Substitutions in a minibinder against a Nocardia SUKH-3 immunity protein

The target is the SUKH-3 immunity protein of a Nocardia toxin-antitoxin system.

Target sequence: MERDQQDPRWLAWVERMDEELAKFLSETVSDMPENPWTAEGLRRAEQAALERFPESGYEDRPENRELVDQFARFLGEVFRRNFEGEWYNVPEYDDENRSRGFGPVIQEGYNPMYLDVIPLLGTAIVRRTGEEWTTIFGYSQQDYAKWVEHGRPPLEEWVNRDIDD

Starting binder sequence: DDIFILNYILPRNNKIYIVQFEVDDDEKEVTVYVKDKDGSEVIEFTEDSDDDDAEAIRKLIKKVYKALK

This is the structural model for those sequences.
């Protein structure tokens, strides 16, 4: 895990985060709320994804690779900003058709598991409810709030804590 | 299909696990499936959600984390 965080391809991907997010907000998605790092921003971004990817499989097309990357960056960045998250590289995650030698995920401060942002796009495209990302955001929001209320205990302690409290 | 699906990754024991939650609003249950990176299922747990899906998911995370010790 630590060696993976020093992979030059991963570091280059992270280096472009601000630039790609700016393009996403100014060019890729119209009518974003003033503060896009919100459930409302996620809802608008999901609507935009459903418009750009009208059916399952469009997100796997090579010509859509940059667009998929921008949606993944935005989705993860919303969670990173809201839940004391960090971008992590889990390279065994890349499938052969999207392999870049690295796999971006979000570690949320309260959660020992990493959020996989790429499948969330595919799920939204297949299910087409328009509410997939906001539903997940709501779950994270509830768990994050509890973790903060209990003083942000270390994750090992938090996961092992009695659930009857 | 009315089953909501969440996907997470859990690095533990020098392995990577795919952790998938299925939230069934009709049956008021949440099921977690834990798979290795080859897709083979290694763990399955179910919790009654009692209209609190977030709490059921939290309980299942705890069960998975302990089972993969």
């Amino acid at each position: 895990m630590e060696r993976d965080q020093q992979d030059p391809r991963w570091l280059a991907w992270v280096e472009r985060m601000d630039e790609e997010l700016a393009k996403f907000l100014s060019e890729t998605v119209s009518d974003m709320p003033e503060n896009p790092w919100t459930a409302e921003g996620l809802r608008r971004a999901e609507q935009a994804a459903l418009e750009r990817f009208p059916e399952s499989g469009y997100e796997d097309r090579p010509e859509n690779r940059e667009l998929v990357d921008q949606f993944a960056r935005f989705l993860g960045e919303v969670f990173r900003r809201n839940f004391e998250g960090e971008w992590y590289n889990v390279p065994e995650y890349d499938d052969e058709n999207r392999s870049r030698g690295f796999g971006p995920v979000i570690q949320e401060g309260y959660n020992p598991m990493y959020l996989d942002v790429i499948p969330l796009l595919g799920t939204a495209i297949v299910r087409r409810t328009g509410e997939e990302w906001t539903t997940i955001f709501g779950y994270s929001q509830q768990d994050y709030a509890k973790w903060v209320e209990h003083g942000r205990p270390p994750l090992e302690e938090w996961v092992n804590r009695d659930i009857d409290d | 299909d009315d089953i909501f699906i969440l996907n997470y990754i859990l690095p533990r024991n020098n392995k990577i696990y795919i952790v998938q939650f299925e939230v069934d609003d009709d049956e008021k249950e949440v099921t977690v499936y834990v798979k290795d990176k080859d897709g083979s299922e290694v763990i399955e747990f179910t919790e009654d959600s009692d209209d609190d899906d977030a709490e059921a998911i939290r309980k299942l995370i705890k069960k998975v984390y302990k089972a993969l010790k």

All structures and binding effects described here are inferred by computation rather than observed.

Round 1. Were the binder to take on I to N at position 61, predicted binding would be about the same. On the binder's helix, I61 rests against target P112 and M113, while asparagine keeps only M113. The starting design remains the parent sequence.

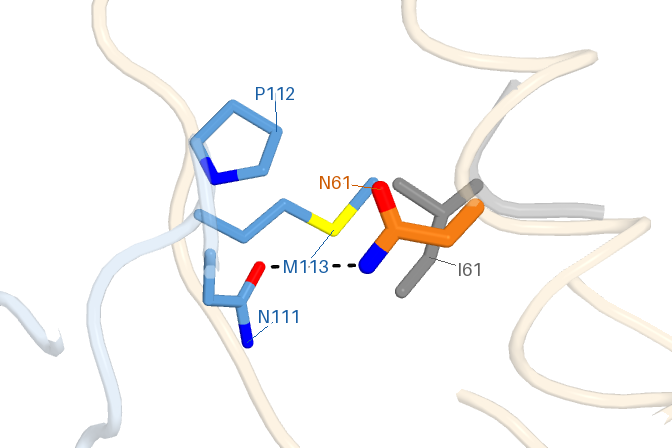
I to N at position 61, with the old side chain gray, the new one orange, and target N111, P112 and M113 blue. In every panel, a dashed line is a polar contact in that particular model; the discussion ignores those that don't recur across predictions.

Round 2. Our model suggests that Y to R at position 8 enhances recognition of the target. Tyrosine, on the first strand, lies against target M113, Y114 and L115. Arginine still covers M113 and L115, and adds a salt bridge to E108 and hydrogen bonds to S140 and the M113 backbone. Its long stem probably stands in for the ring while its charged tip finds polar partners. The substitution is kept.

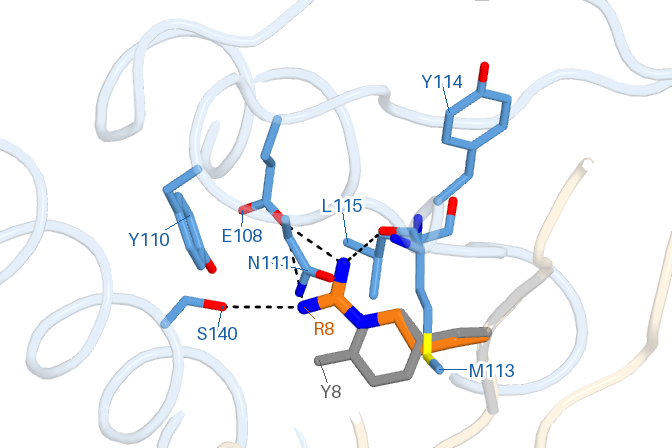
Y to R at position 8, with target E108, M113, Y114, L115 and S140.

Round 3. Once I to F at position 9 is introduced, the modelled interaction persists essentially unaltered. This first-strand residue trades target Y93 for V90, V105 and Y114, keeping its D116 contact and its backbone hydrogen bond with Y114. Either hydrophobic side chain seems to serve, and I9 stays.

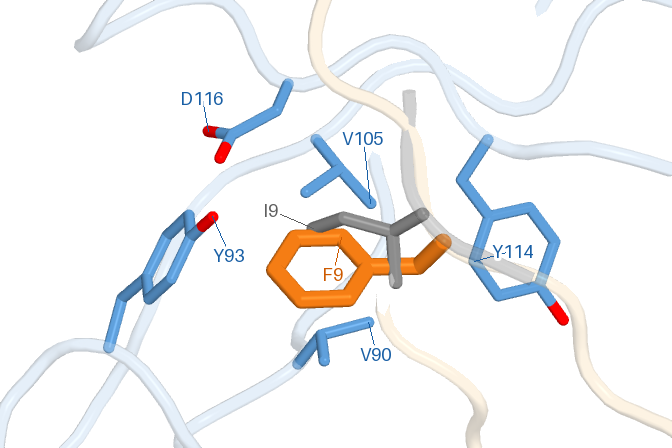
I to F at position 9, with target V90, Y93, V105, Y114 and D116.

Round 4. With D to E at position 1, we would expect no real change in binding. The terminal aspartate forms a salt bridge with target R127 that glutamate does not hold, so that pairing appears to be worth little. D1 stays.

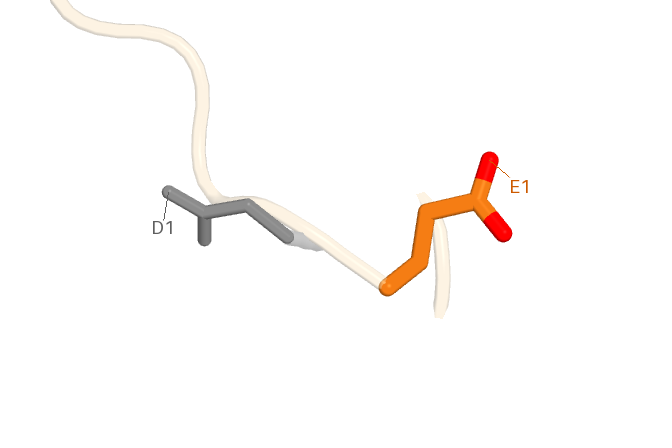
D to E at position 1, with the old binder overlaid on the new pose and no target residue near enough to draw.

Round 5. Our model suggests that I to G at position 9 hinders recognition. Glycine keeps the backbone pairing with target Y114 and hydrogen-bonds to Y93, but gives up isoleucine's packing against Y93 and D116. Since phenylalanine is tolerated, the likely cost is lost hydrophobic bulk, perhaps with a floppier strand. The parent sequence keeps I9.

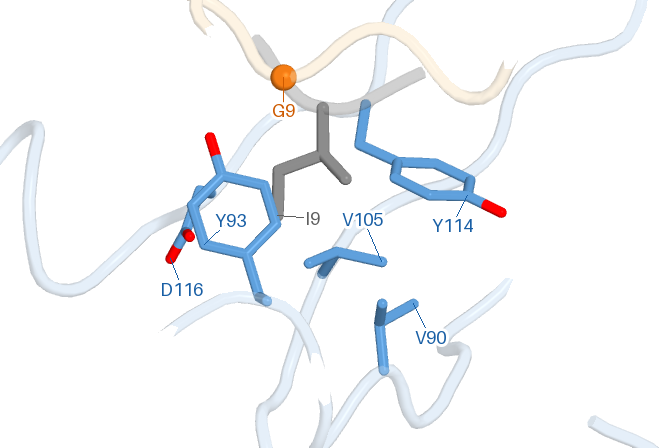
I to G at position 9, with target Y93, Y114 and D116.

Round 6. Once R to F at position 8 is introduced, the predicted interaction weakens. Like the original tyrosine, phenylalanine lies against target M113, Y114 and L115, without arginine's E108 salt bridge or hydrogen bonds. Both aromatics fall short of arginine, suggesting that packing alone leaves this site underused. R8 stays.

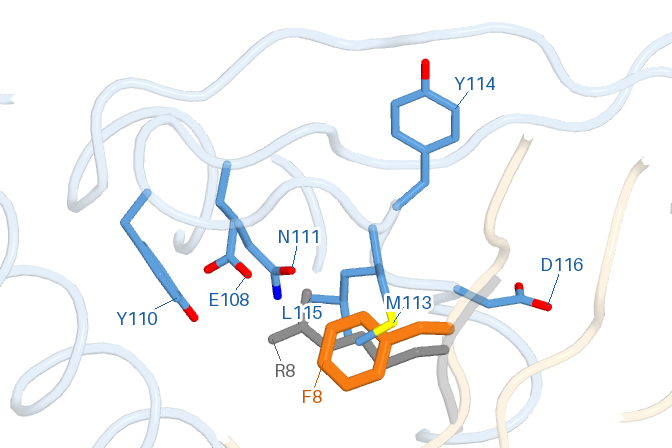
R to F at position 8, with target E108, M113, Y114 and L115.

Round 7. Were the binder to take on F to N at position 4, the predicted result would be a loss of binding. From the N-terminal loop, F4 spans target E132, T135, I136 and Y139, whereas asparagine reaches only T135. A small amide probably cannot cover this surface as the ring does, and F4 is retained.

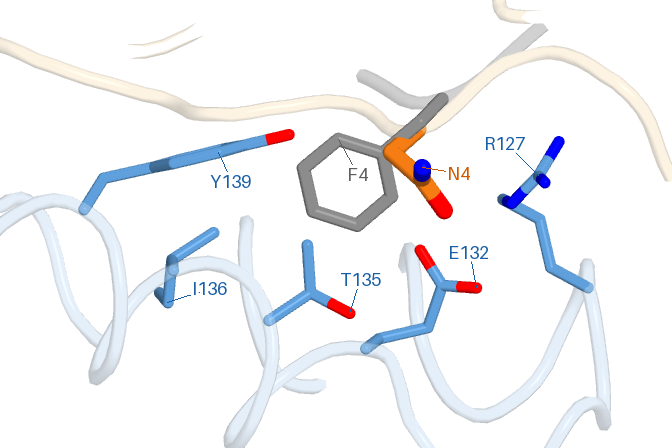
F to N at position 4, with target E132, T135, I136 and Y139.

Round 8. Our model suggests that P to I at position 11 improves recognition. Proline, on the first strand, touches only target Y114, while isoleucine also reaches M1 and V90. Wider nonpolar contact may help, as may a β-branched residue's better fit to strand geometry. I11 joins the parent sequence.

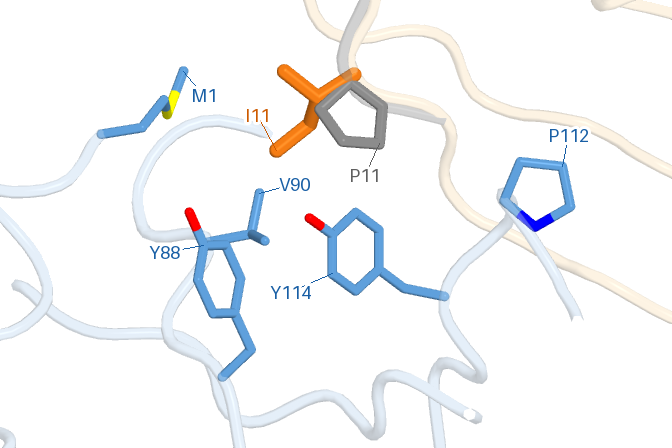
P to I at position 11, with target M1, V90 and Y114.

Round 9. Once D to S at position 1 is made, the computed interaction stays much as it is. Aspartate now only grazes target R127 and serine finds no lasting partner, so there seems little to lose. D1 remains.

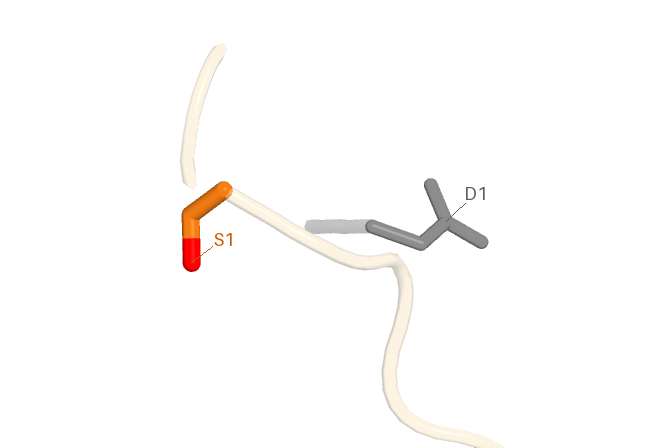
D to S at position 1, with the old binder superposed on the new pose and no target residue in range.

Round 10. Were the binder to carry I to V at position 18, predicted binding would hardly move. On the second strand, isoleucine skims target Y93 and valine settles against it, apparently too modest a difference to matter. I18 stays.

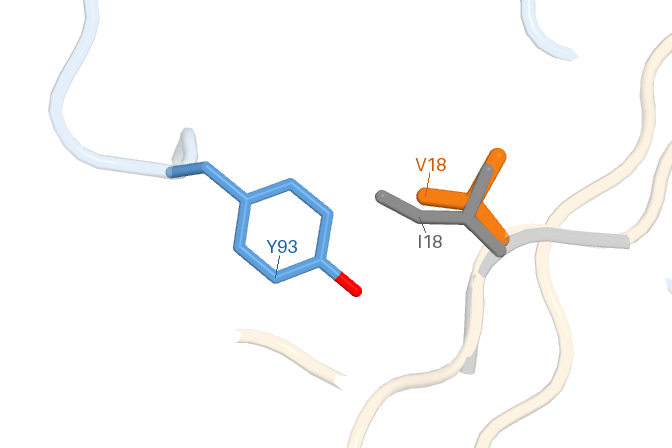
I to V at position 18, with target Y93.

Round 11. Our model suggests that V to D at position 23 enhances recognition. Valine, on the second strand, hardly reaches target Y139, whereas aspartate forms a salt bridge with target R127. The N-terminal loop also rearranges: binder I3 swaps a backbone hydrogen bond to R127 for packing against target V126 and R127, and binder F4 leaves target E132 and T135 while its backbone bonds to T123. The gain may come from the charge pair, the shifted loop or both. D23 is carried forward.

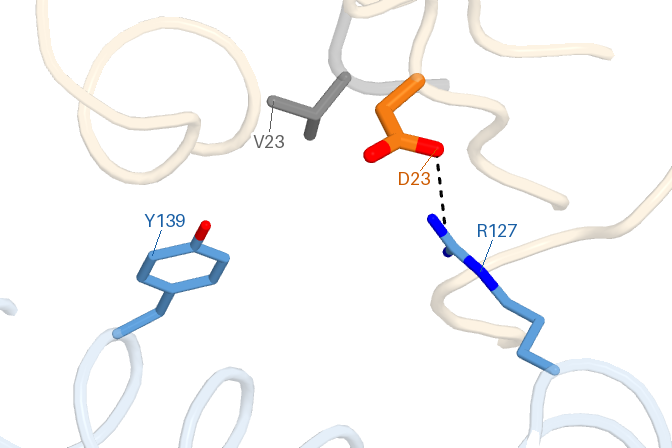
V to D at position 23, with target R127 and Y139.

Round 12. Once N to H at position 7 is introduced, the modelled interaction holds steady. On the first strand, both residues pair backbone to backbone with target D116 and touch P119. Histidine also reaches target L120, to no evident benefit, and N7 stays.

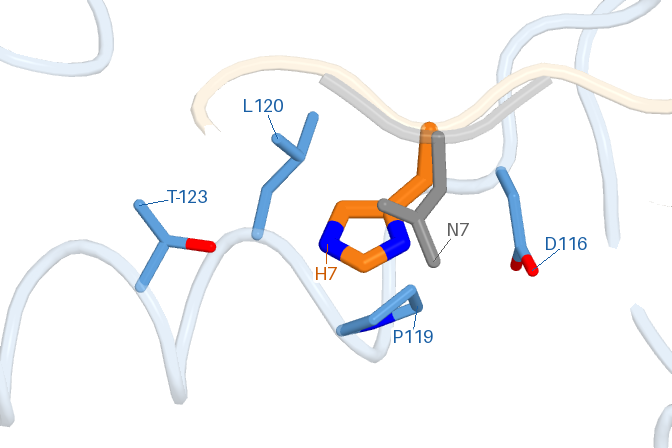
N to H at position 7, with target D116, P119 and L120.

Round 13. Were the binder to adopt D to E at position 53, no appreciable change in binding would be expected. This helix residue leans on target Y139 and hydrogen-bonds to it in both versions, so the extra methylene seems to add nothing. D53 remains.

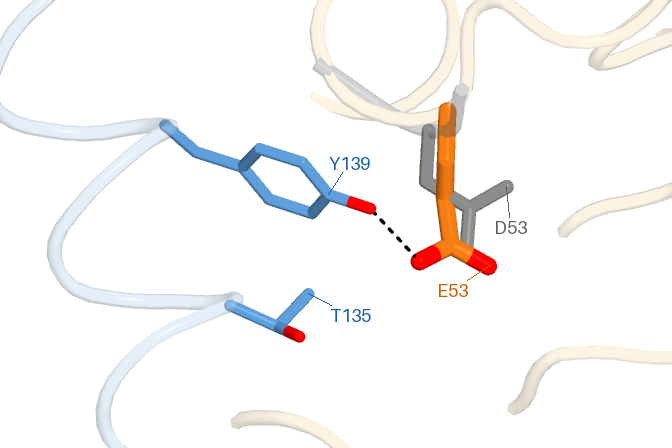
D to E at position 53, with target T135 and Y139.

Round 14. Our model suggests that D to S at position 1, now tried with D23 present, does not affect recognition. Neither residue holds on to the target, consistent with a terminus outside the interface. The parent sequence is unchanged.

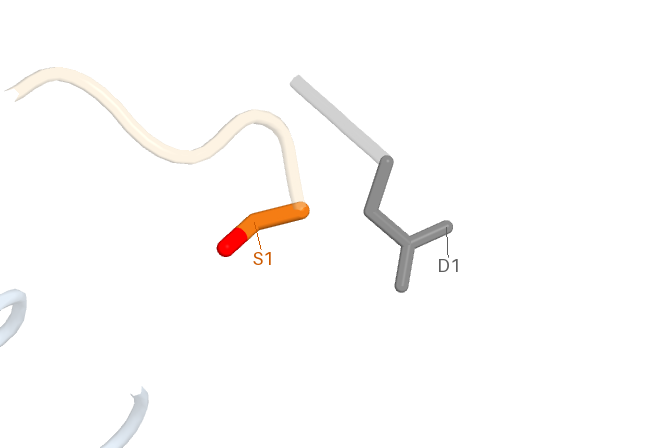
D to S at position 1, with the old binder laid over the new pose and no target residue close enough to show.

Round 15. Once D to N at position 52 is made, the predicted interaction is much the same. Just before the helix, aspartate sits against target Y139, while asparagine only brushes Q142. Neither the charge nor that contact looks essential, though D52 stays.

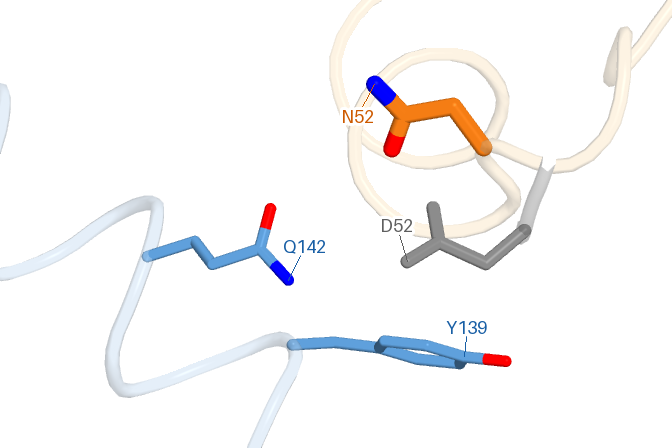
D to N at position 52, with target Y139 and Q142.

Round 16. Were the binder to take on E to Y at position 55, computed binding would stay level. This helix glutamate has no stable partner in the parent sequence. Tyrosine reaches D164 in the target's C-terminal tail, which may be too mobile to reward the contact. E55 is retained.

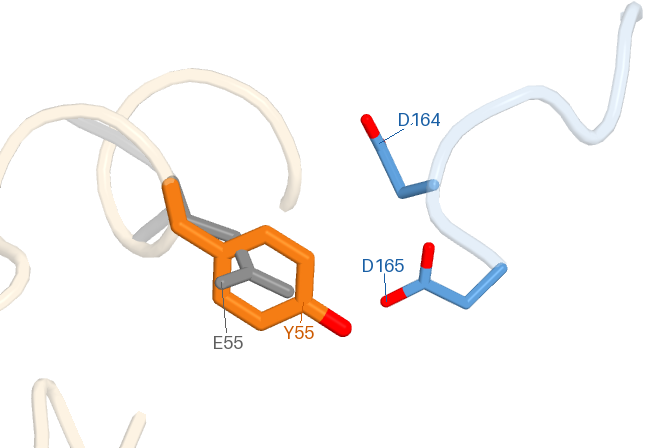
E to Y at position 55, with target D164 and D165.

Round 17. Our model suggests that I to V at position 11 leaves recognition about the same. Isoleucine by now contacts only target Y114, and valine adds M1 and V90 without benefit. That hints that isoleucine's advantage over proline owes more to strand geometry than to those contacts. I11 stays.

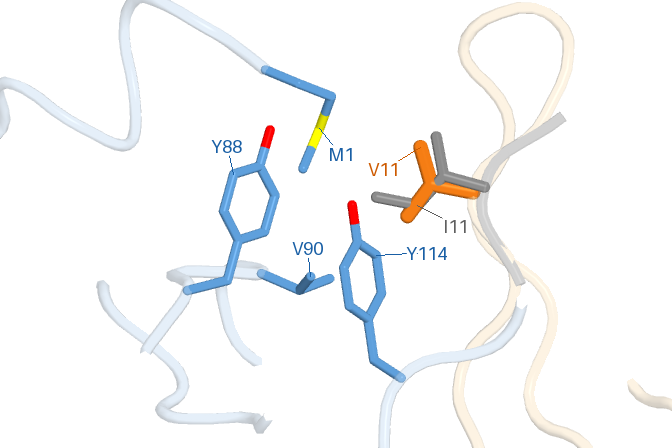
I to V at position 11, with target M1, V90 and Y114.

Round 18. Once D to K at position 36 is introduced, the modelled interaction persists much as before. Neither residue at this loop position engages the target steadily, which probably explains why reversing the charge is tolerated. D36 remains.

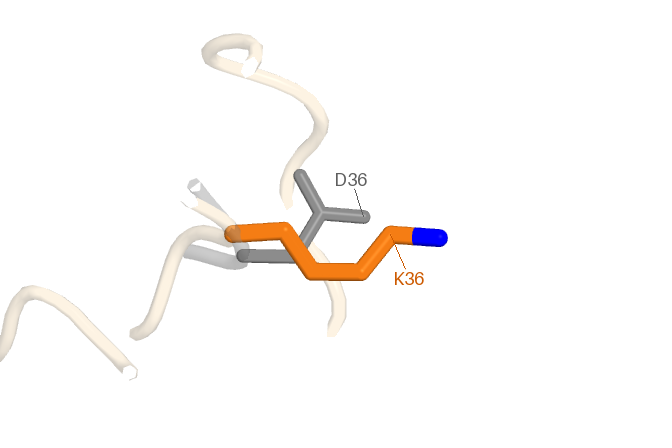
D to K at position 36, with no target residue near enough to draw.

Round 19. Were the binder to carry I to M at position 18, we would predict no clear change in binding. Isoleucine only skims target Y93, whereas methionine lies against it and adds a hydrogen bond through its backbone. As with valine, closer contact brings no evident return, and I18 stays.

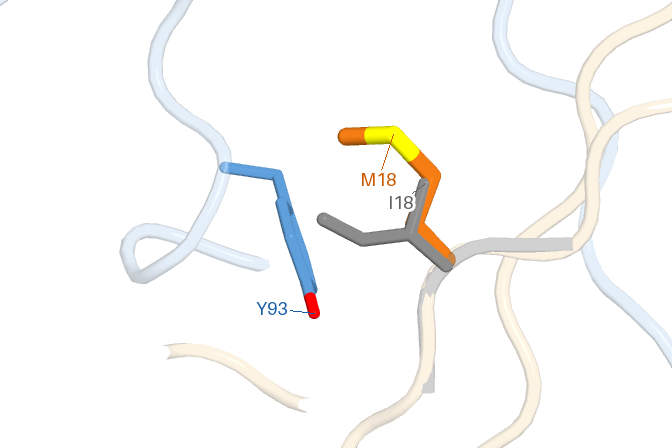
I to M at position 18, with target Y93.

The best design combines Y to R at position 8, P to I at position 11 and V to D at position 23. It is predicted to bind far better than the starting design, and its interface is modelled with confidence.

Final binder sequence: DDIFILNRILIRNNKIYIVQFEDDDDEKEVTVYVKDKDGSEVIEFTEDSDDDDAEAIRKLIKKVYKALK

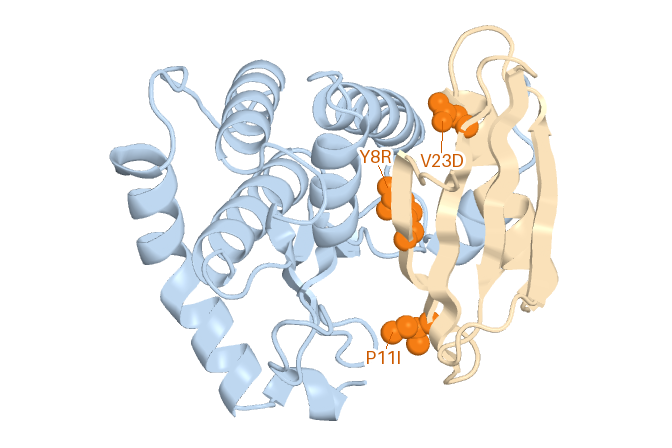
The whole final complex, with the target pale blue, the binder pale orange, and side chains that differ from the start as orange spheres.

Against this target, the predictions favor a first strand whose backbone pairs with target Y114 and D116. That strand does best with arginine at position 8 to meet target E108, a substantial hydrophobic side chain at 9, and isoleucine or valine at 11. On the second strand, they favor aspartate at 23, facing target R127. The binder's helix covers target Y139, P112, M113 and V159, largely through nonpolar contacts, though its side-chain preferences are little tested.

The predictions argue against tyrosine or phenylalanine at binder position 8, glycine at 9 and proline at 11. They also prefer phenylalanine to asparagine at 4, although that comparison precedes the loop's rearrangement. The substitutions tried at 1, 7, 18, 36, 52, 53, 55 and 61 make little difference, even where they add a contact.